# Fitting a nanobody to the Ceetrepovirus tail assembly chaperone

This site on the Ceetrepovirus tail assembly chaperone mixes acidic side chains with hydrophobic ones across helices and loops. A binder has to cover the nonpolar patches while accommodating carboxylates that are costly to remove from water.

Target sequence: MAKFEDMLTKAQARAKASKKNKEPFVIEIEGETYSIDYPDAQAYLEMSTLDESEILQQMKVVFRNNPRAFNALMRSLAGQPAEVIEVVLDEMFAFWNDDSLAQPGKSKA

Starting nanobody: QLQLVESGGGLVQAGGSMRLSCAASRNIILYILGWHRQAPGKQRELVAKIRSDKTDYADSVKGRFTISRDNTKNTVYLQMNSLKVEDTAVYYCAAVYIITQNLYWGQGTQVTVSS

Predicted complex (target, then binder):
Amino acid sequence: MAKFEDMLTKAQARAKASKKNKEPFVIEIEGETYSIDYPDAQAYLEMSTLDESEILQQMKVVFRNNPRAFNALMRSLAGQPAEVIEVVLDEMFAFWNDDSLAQPGKSKA
Amino acid sequence: QLQLVESGGGLVQAGGSMRLSCAASRNIILYILGWHRQAPGKQRELVAKIRSDKTDYADSVKGRFTISRDNTKNTVYLQMNSLKVEDTAVYYCAAVYIITQNLYWGQGTQVTVSS
């Protein structure tokens, strides 16, 4: 008989060994500081159902536990070039994730 | 789903130059883009990657290869200069969506460097 608690313990050990940064991402927008949590398993499942072209919906899932940060970011985008979206999301996910284009089965070059 | 199509490969003399292109089926904003290569009997290896404006290269190609992208054309390039026989391989375009980490590969293009 499989127990979820045993699976959870195994998954937590794998997550710790992955060397991914799971700390909240901290960003200052218009003088205010916001903390964005690393996406949990539920957020990951929601994002996996969205088309990758649906950037706004993806962002809503990423920010769902901090709607004040989402609203502040959306306000700050007004009048800004589209590249701002790329930079913000790239820095957030670079903070959390290792480069996934690393060579299969090999150390980084 | 993101589709990637490589072009520009072929036969080239050692010391020569070649430019590979990779056309994406949609915009490439929010993707990490890169080139891998696989020589016969060897494992596929990362050659170059571009993330936003940051580039990274395998030691074996630094100073000779340049990765770049044109977001308006949804295209990634690999400029290969001072080619060596050891650069002979099938070159693959790769992309990772930064949010979900979904990985996409092209079908590959053969590059053959003759002495």
């Amino acid at each position: 008989m499989a127990k979820f608690e045993d699976m959870l313990t195994k998954a937590q050990a794998r997550a710790k060994a992955s060397k991914k940064n799971k700390e909240p991402f901290v960003i200052e927008i218009e003088g205010e500081t916001y903390s964005i949590d690393y996406p949990d398993a539920q957020a990951y499942l929601e994002m996996s159902t969205l088309d990758e072209s649906e950037i706004l919906q993806q962002m809503k899932v990423v920010f769902r536990n901090n709607p004040r940060a989402f609203n502040a970011l959306m306000r700050s985008l007004a009048g800004q070039p589209a590249e701002v979206i790329e930079v913000v999301l790239d820095e957030m996910f670079a903070f959390w994730n290792d480069d996934s284009l690393a060579q299969p089965g090999k150390s980084k070059a | 789903q993101l589709q990637l199509v490589e072009s520009g490969g072929g036969l080239v003399q050692a010391g020569g130059s070649m430019r590979l292109s990779c056309a994406a089926s949609r915009n490439i904003i929010l993707y990490i883009l890169g080139w891998h290569r696989q020589a016969p009997g060897k494992q596929r290896e990362l050659v170059a990657k571009i993330r936003s404006d940051k580039t990274d290269y395998a030691d074996s190609v630094k100073g000779r290869f340049t990765i770049s992208r044109d977001n308006t054309k949804n295209t990634v390039y690999l400029q290969m200069n001072s080619l060596k026989v050891e650069d002979t391989a099938v070159y693959y375009c790769a992309a990772v969506y930064i949010i979900t980490q979904n990985l996409y590969w092209g079908q590959g293009t053969q590059v053959t460097v003759s002495s």

All structures and outcomes are computed rather than measured, with each comparison reflecting how a structure predictor rates the interface. Numbering is sequential along each chain, not by an antibody scheme. Each mutant is built on and compared with the reference, the best design so far, and its swaps are kept only if it ranks better.

## Mutant 1

Two binder residues change, arginine 51 to valine and threonine 100 to isoleucine. In CDR2, Arg51 forms a salt bridge and a backbone hydrogen bond with target Asp90 and touches Ala94; in CDR3, Thr100 rests on target Met47.

The mutant ranks worse. Its placement is too uncertain to read contacts, though losing the charge pair is a plausible cost.

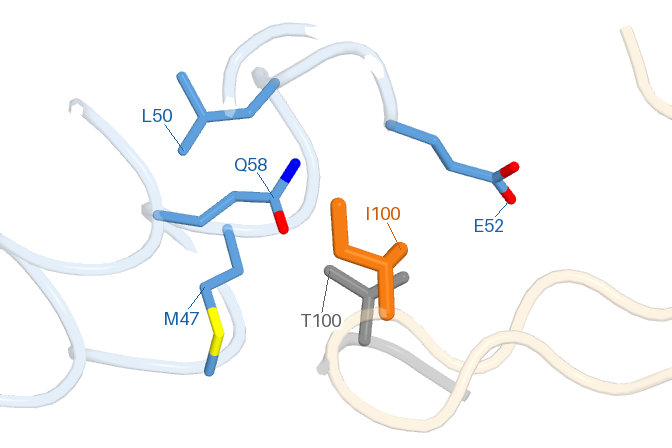
Threonine 100 to isoleucine near target Met47 and Glu52, with the old side chain gray, the new one orange and target residues blue. Only one of the repeated predictions is pictured each time, with dashes for its possible hydrogen bonds; the text follows the consensus of the predictions, so the two can differ.

## Mutant 2

The swaps are leucine 30 to isoleucine in CDR1 and glutamine 101 to glycine in CDR3. Leu30 lies against target Ile55, Glu86 and Leu89, and Gln101 against target Asn97.

The modelled interface deteriorates. Ile30 keeps only Ile55, and Gly101 has no stable partner. The lost packing probably outweighs contacts gained nearby.

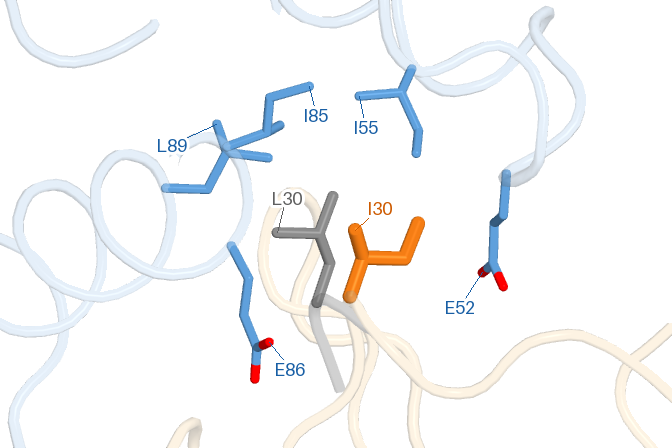
Leucine 30 to isoleucine beside target Ile55, Glu86 and Leu89.

## Mutant 3

Swapping arginine 26 to serine removes a CDR1 salt bridge with target Asp51.

The ranking is essentially unchanged. Ser26 makes no lasting contact, which suggests that the bridge contributes little. The reference keeps Arg26.

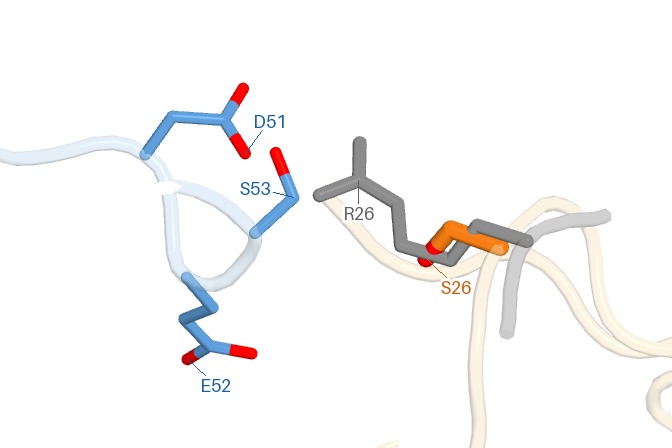
Arginine 26 to serine near target Asp51.

## Mutant 4

The swap is tyrosine 97 to lysine in CDR3. Tyr97 packs against target Glu52 and Gln58 and hydrogen-bonds to the Glu52 backbone.

This mutant ranks far worse, with no reliable docking position. Positive charge apparently cannot replace the aromatic ring here, even beside a glutamate.

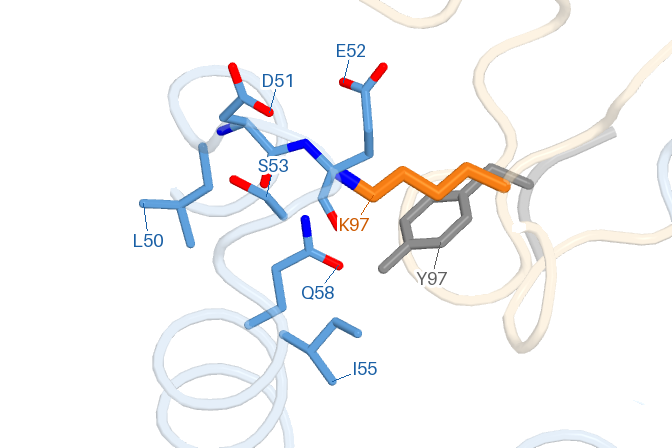
Tyrosine 97 to lysine near target Glu52 and Gln58.

## Mutant 5

This mutant combines isoleucine 29 to glutamate with arginine 51 to lysine. Ile29 in CDR1 touches target Glu86, while Arg51 pairs with target Asp90.

It ranks worse and cannot be placed with confidence. Glu29 may repel Glu86, or lysine may fail to reproduce arginine's hydrogen bonding.

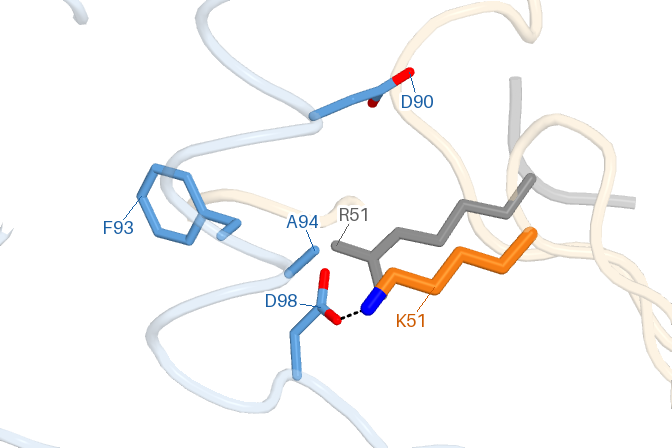
Arginine 51 to lysine near target Asp90 and Ala94.

## Mutant 6

The swap is isoleucine 32 to arginine, at a CDR1 position that touches target Leu101.

The modelled interface improves, and this becomes the reference. Arg32 forms a salt bridge with target Asp90, hydrogen-bonds to its backbone and packs against Ala94, taking over the last two contacts from binder Arg51. The added charge pairing probably explains the gain.

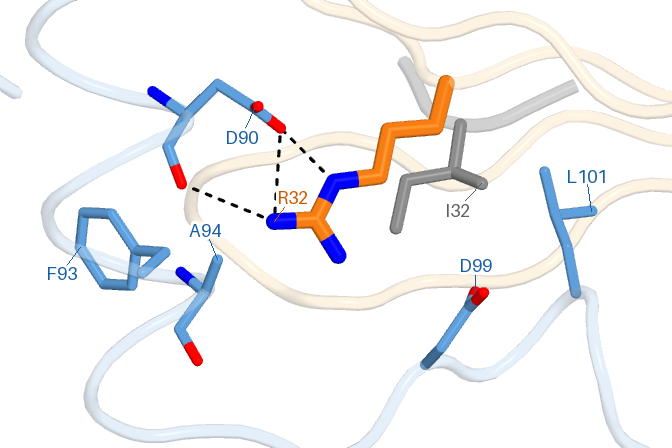
Isoleucine 32 to arginine among target Asp90, Ala94 and Leu101.

## Mutant 7

Arginine 32 to tyrosine accompanies threonine 100 to lysine. In the reference, Arg32 engages target Asp90 and Ala94, and Thr100 now hydrogen-bonds to target Glu52.

The pair ranks worse. Tyr32 hydrogen-bonds to Asp90 but cannot form a salt bridge. Lys100 reaches the backbone of target Met47 and Leu50, seemingly without making up the difference.

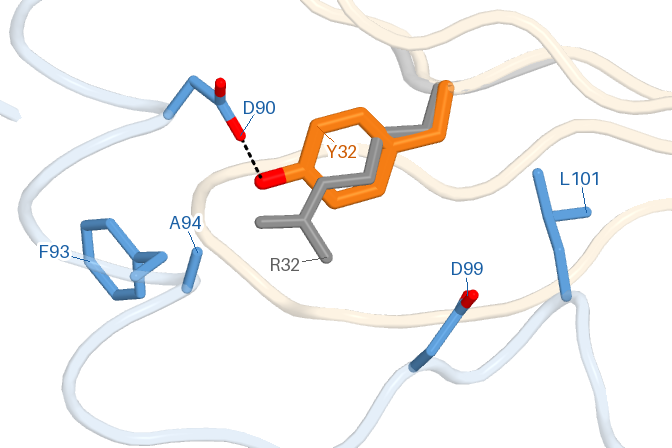
Arginine 32 to tyrosine near target Asp90 and Ala94.

## Mutant 8

The swaps are isoleucine 29 to phenylalanine and valine 96 to leucine. Ile29 touches target Ala82 and Glu86; Val96 in CDR3 touches target Ser100 and Leu101.

The mutant ranks better, and both swaps join the reference. Phe29 extends its packing to target Ile55 and Ile85, Leu96 keeps Leu101, and binder Arg32 gains a salt bridge with target Asp99. Fuller hydrophobic coverage may help, but neither swap is tested alone.

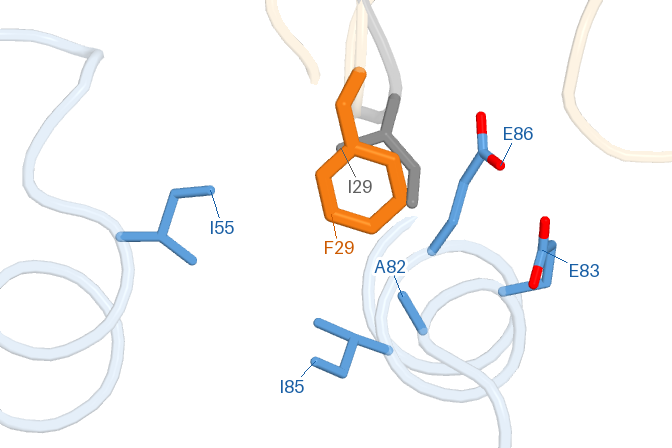
Isoleucine 29 to phenylalanine beside target Ile55, Ala82 and Ile85.

## Mutant 9

Leucine 30 to arginine is paired with threonine 100 to tyrosine. Leu30 sits against target Ile55, Glu86 and Leu89, and Thr100 hydrogen-bonds to target Glu52.

The modelled interface deteriorates sharply, leaving no dependable arrangement of the chains. Charge in a largely nonpolar patch could be responsible, as could tyrosine's bulk.

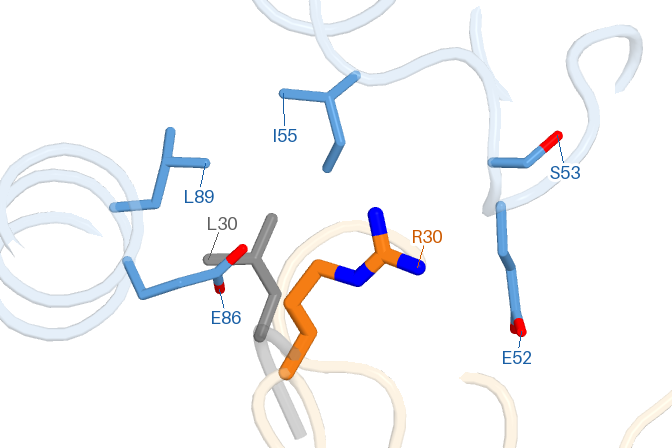
Leucine 30 to arginine near target Ile55, Glu86 and Leu89.

## Mutant 10

Swapping glutamine 101 to leucine replaces the side chain resting on target Asn97.

The result ranks far worse. Leu101 still touches Asn97, while binder Arg32 loses its bridge to target Asp99. Leucine may suit these polar surroundings poorly, but the contacts do not explain so large a drop.

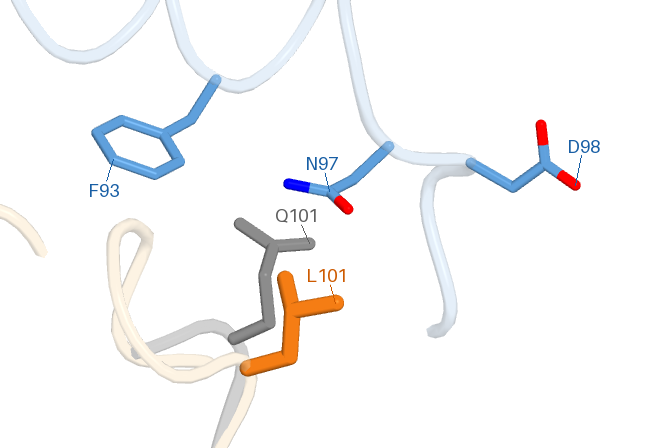
Glutamine 101 to leucine near target Asn97 and Asp98.

## Mutant 11

CDR1 receives phenylalanine 29 to leucine and arginine 32 to alanine. Phe29 covers target Ile55, Ala82, Ile85 and Glu86; Arg32 bridges target Asp90 and Asp99.

This combination ranks far worse. Leu29 misses both isoleucines, and Ala32 only grazes target Leu101. Lost packing and lost charge pairing may both contribute.

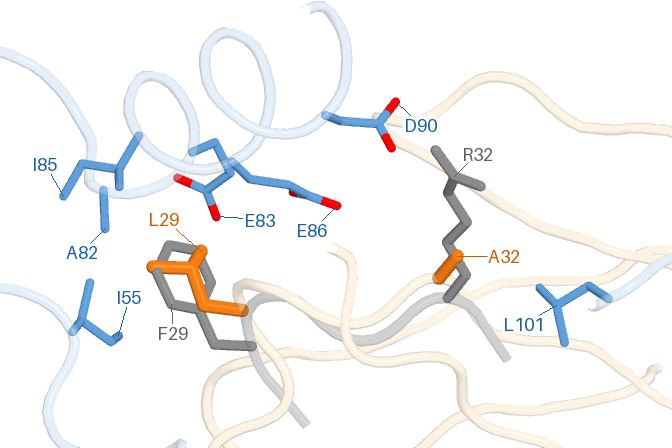
Phenylalanine 29 to leucine and arginine 32 to alanine, with target Ile55, Ile85 and Asp90.

## Mutant 12

The swaps are isoleucine 99 to alanine and glutamine 101 to asparagine. Ile99 in CDR3 nestles among target Met47, Gln58, Leu89 and Phe93, while Gln101 meets target Asn97.

The modelled interface deteriorates greatly. Asn101 retains Asn97, but Ala99 reaches only Phe93, probably leaving a hydrophobic space underfilled. The asparagine may carry its own cost.

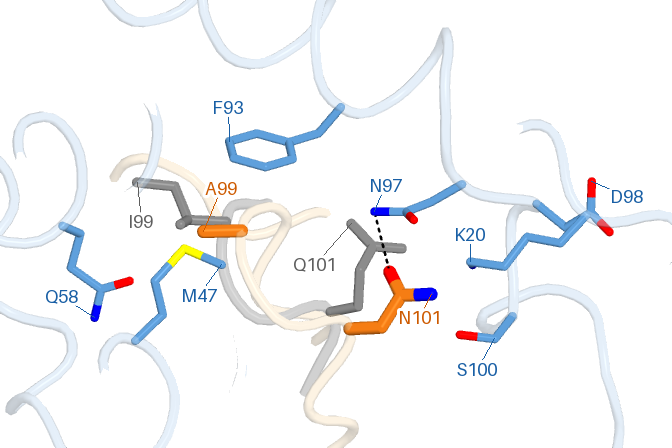
Isoleucine 99 to alanine and glutamine 101 to asparagine, with target Met47, Phe93 and Asn97.

## Mutant 13

Tyrosine 97 to histidine comes with glutamine 101 to glycine. Tyr97 packs against and hydrogen-bonds with target Glu52 and Gln58; Gln101 touches target Asn97.

The mutant ranks worse. His97 keeps only the packing against Glu52, and Gly101 loses Asn97, so CDR3 appears less well anchored.

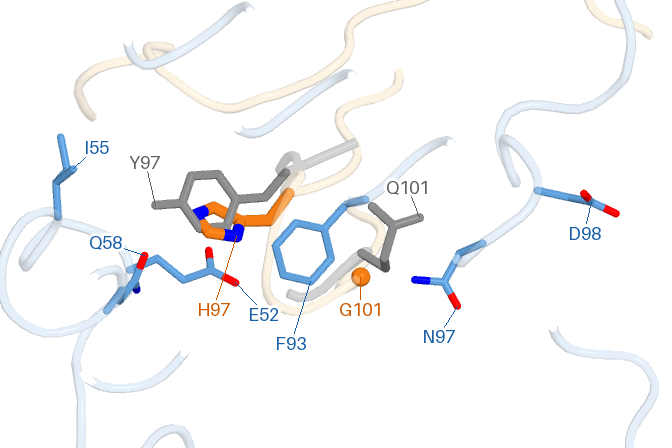
Tyrosine 97 to histidine and glutamine 101 to glycine, with target Glu52, Gln58 and Asn97.

## Mutant 14

This mutant combines leucine 30 to methionine with lysine 54 to glutamate. Leu30 contacts target Ile55, Glu86 and Leu89, whereas Lys54 in CDR2 has no regular target partner.

The modelled interface improves, and both swaps enter the reference. Met30 keeps leucine's contacts, adds target Ile85 and makes a backbone hydrogen bond to Glu86. Glu54 has no consistent contact, so methionine's flexible reach is the likelier explanation, although its effect is not isolated.

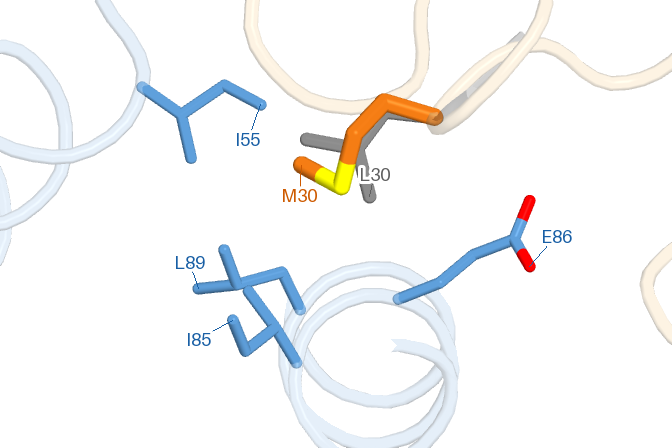
Leucine 30 to methionine among target Ile55, Ile85, Glu86 and Leu89.

## Mutant 15

The swap is arginine 32 to serine, replacing the partner of target Asp90 and Asp99.

It ranks worse. Ser32 merely brushes target Asp90 and Leu101, and both salt bridges disappear. This single swap supports the inference that a long, positive side chain suits the position.

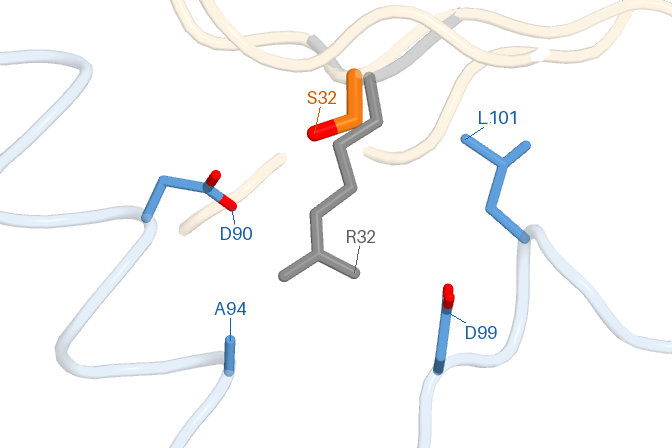
Arginine 32 to serine near target Asp90 and Asp99.

## Mutant 16

Swapping isoleucine 98 to asparagine alters a CDR3 residue lying along target Glu86, Leu89 and Asp90.

The modelled interface deteriorates. Asn98 hydrogen-bonds to the Glu86 backbone and still touches Asp90, but loses Leu89. The new bond apparently does not repay the lost nonpolar packing.

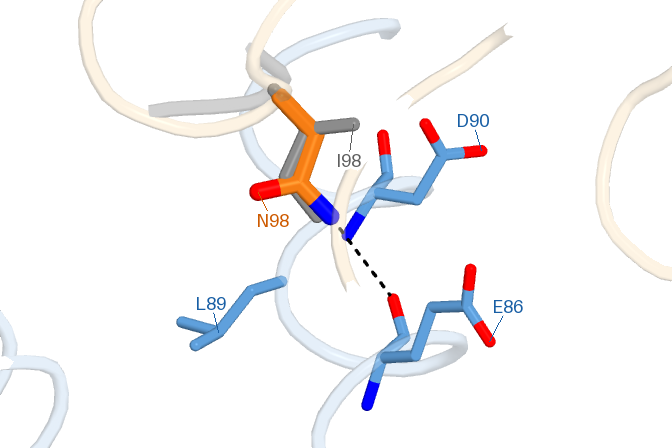
Isoleucine 98 to asparagine beside target Glu86, Leu89 and Asp90.

## Mutant 17

The swaps are arginine 32 to tryptophan and alanine 95 to leucine. Arg32 pairs with target Asp90 and Asp99; Ala95 in CDR3 scarcely reaches target Leu101.

The mutant ranks far worse. Trp32 hydrogen-bonds to Asp90 and lies against target Phe93 and Ala94, while Leu95 finds no stable target contact. The missing salt bridges probably matter, and added bulk may too.

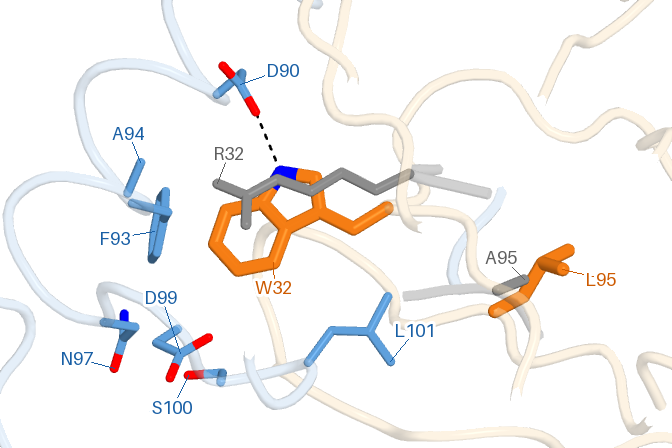
Arginine 32 to tryptophan and alanine 95 to leucine, with target Asp90, Phe93 and Leu101.

## The resulting design

Mutant 14 is the best overall and ranks far better than the start, with a confidently predicted interface. It carries isoleucine 29 to phenylalanine, leucine 30 to methionine, isoleucine 32 to arginine, lysine 54 to glutamate and valine 96 to leucine.

Final sequence: QLQLVESGGGLVQAGGSMRLSCAASRNIFMYRLGWHRQAPGKQRELVAKIRSDETDYADSVKGRFTISRDNTKNTVYLQMNSLKVEDTAVYYCAALYIITQNLYWGQGTQVTVSS

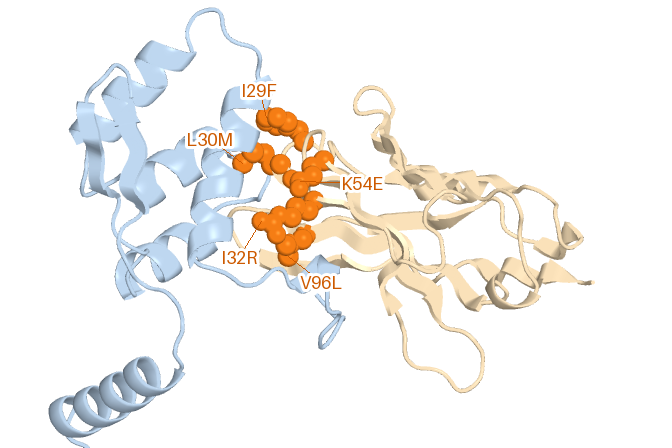
The final complex, with the target pale blue, the binder pale orange and side chains that differ from the start as orange spheres.

## What this target wants from a binder

The predictions favor well-placed positive charge, most clearly an arginine at binder position 32 that reaches target Asp90 and Asp99. Binder Lys49 and Arg51 pair with the same acidic patch, whereas the Arg26 salt bridge seems dispensable.

They also favor sizeable nonpolar side chains: binder Phe29 and Met30 over target Ile55 and Ile85, binder Ile98 against target Leu89, and binder Ile99 against target Met47 and Phe93. Among the residues tried, tyrosine is preferred at binder position 97, facing target Glu52 and Gln58, and glutamine at 101, beside target Asn97.

Designs fare worse in the predictions when they neutralize position 32, put lysine at 97, make 98 polar or put leucine at 101. Charge at 29 or 30, a small residue at 99 and replacements for Arg51 or Thr100 also look unfavorable, though that evidence comes only from paired swaps.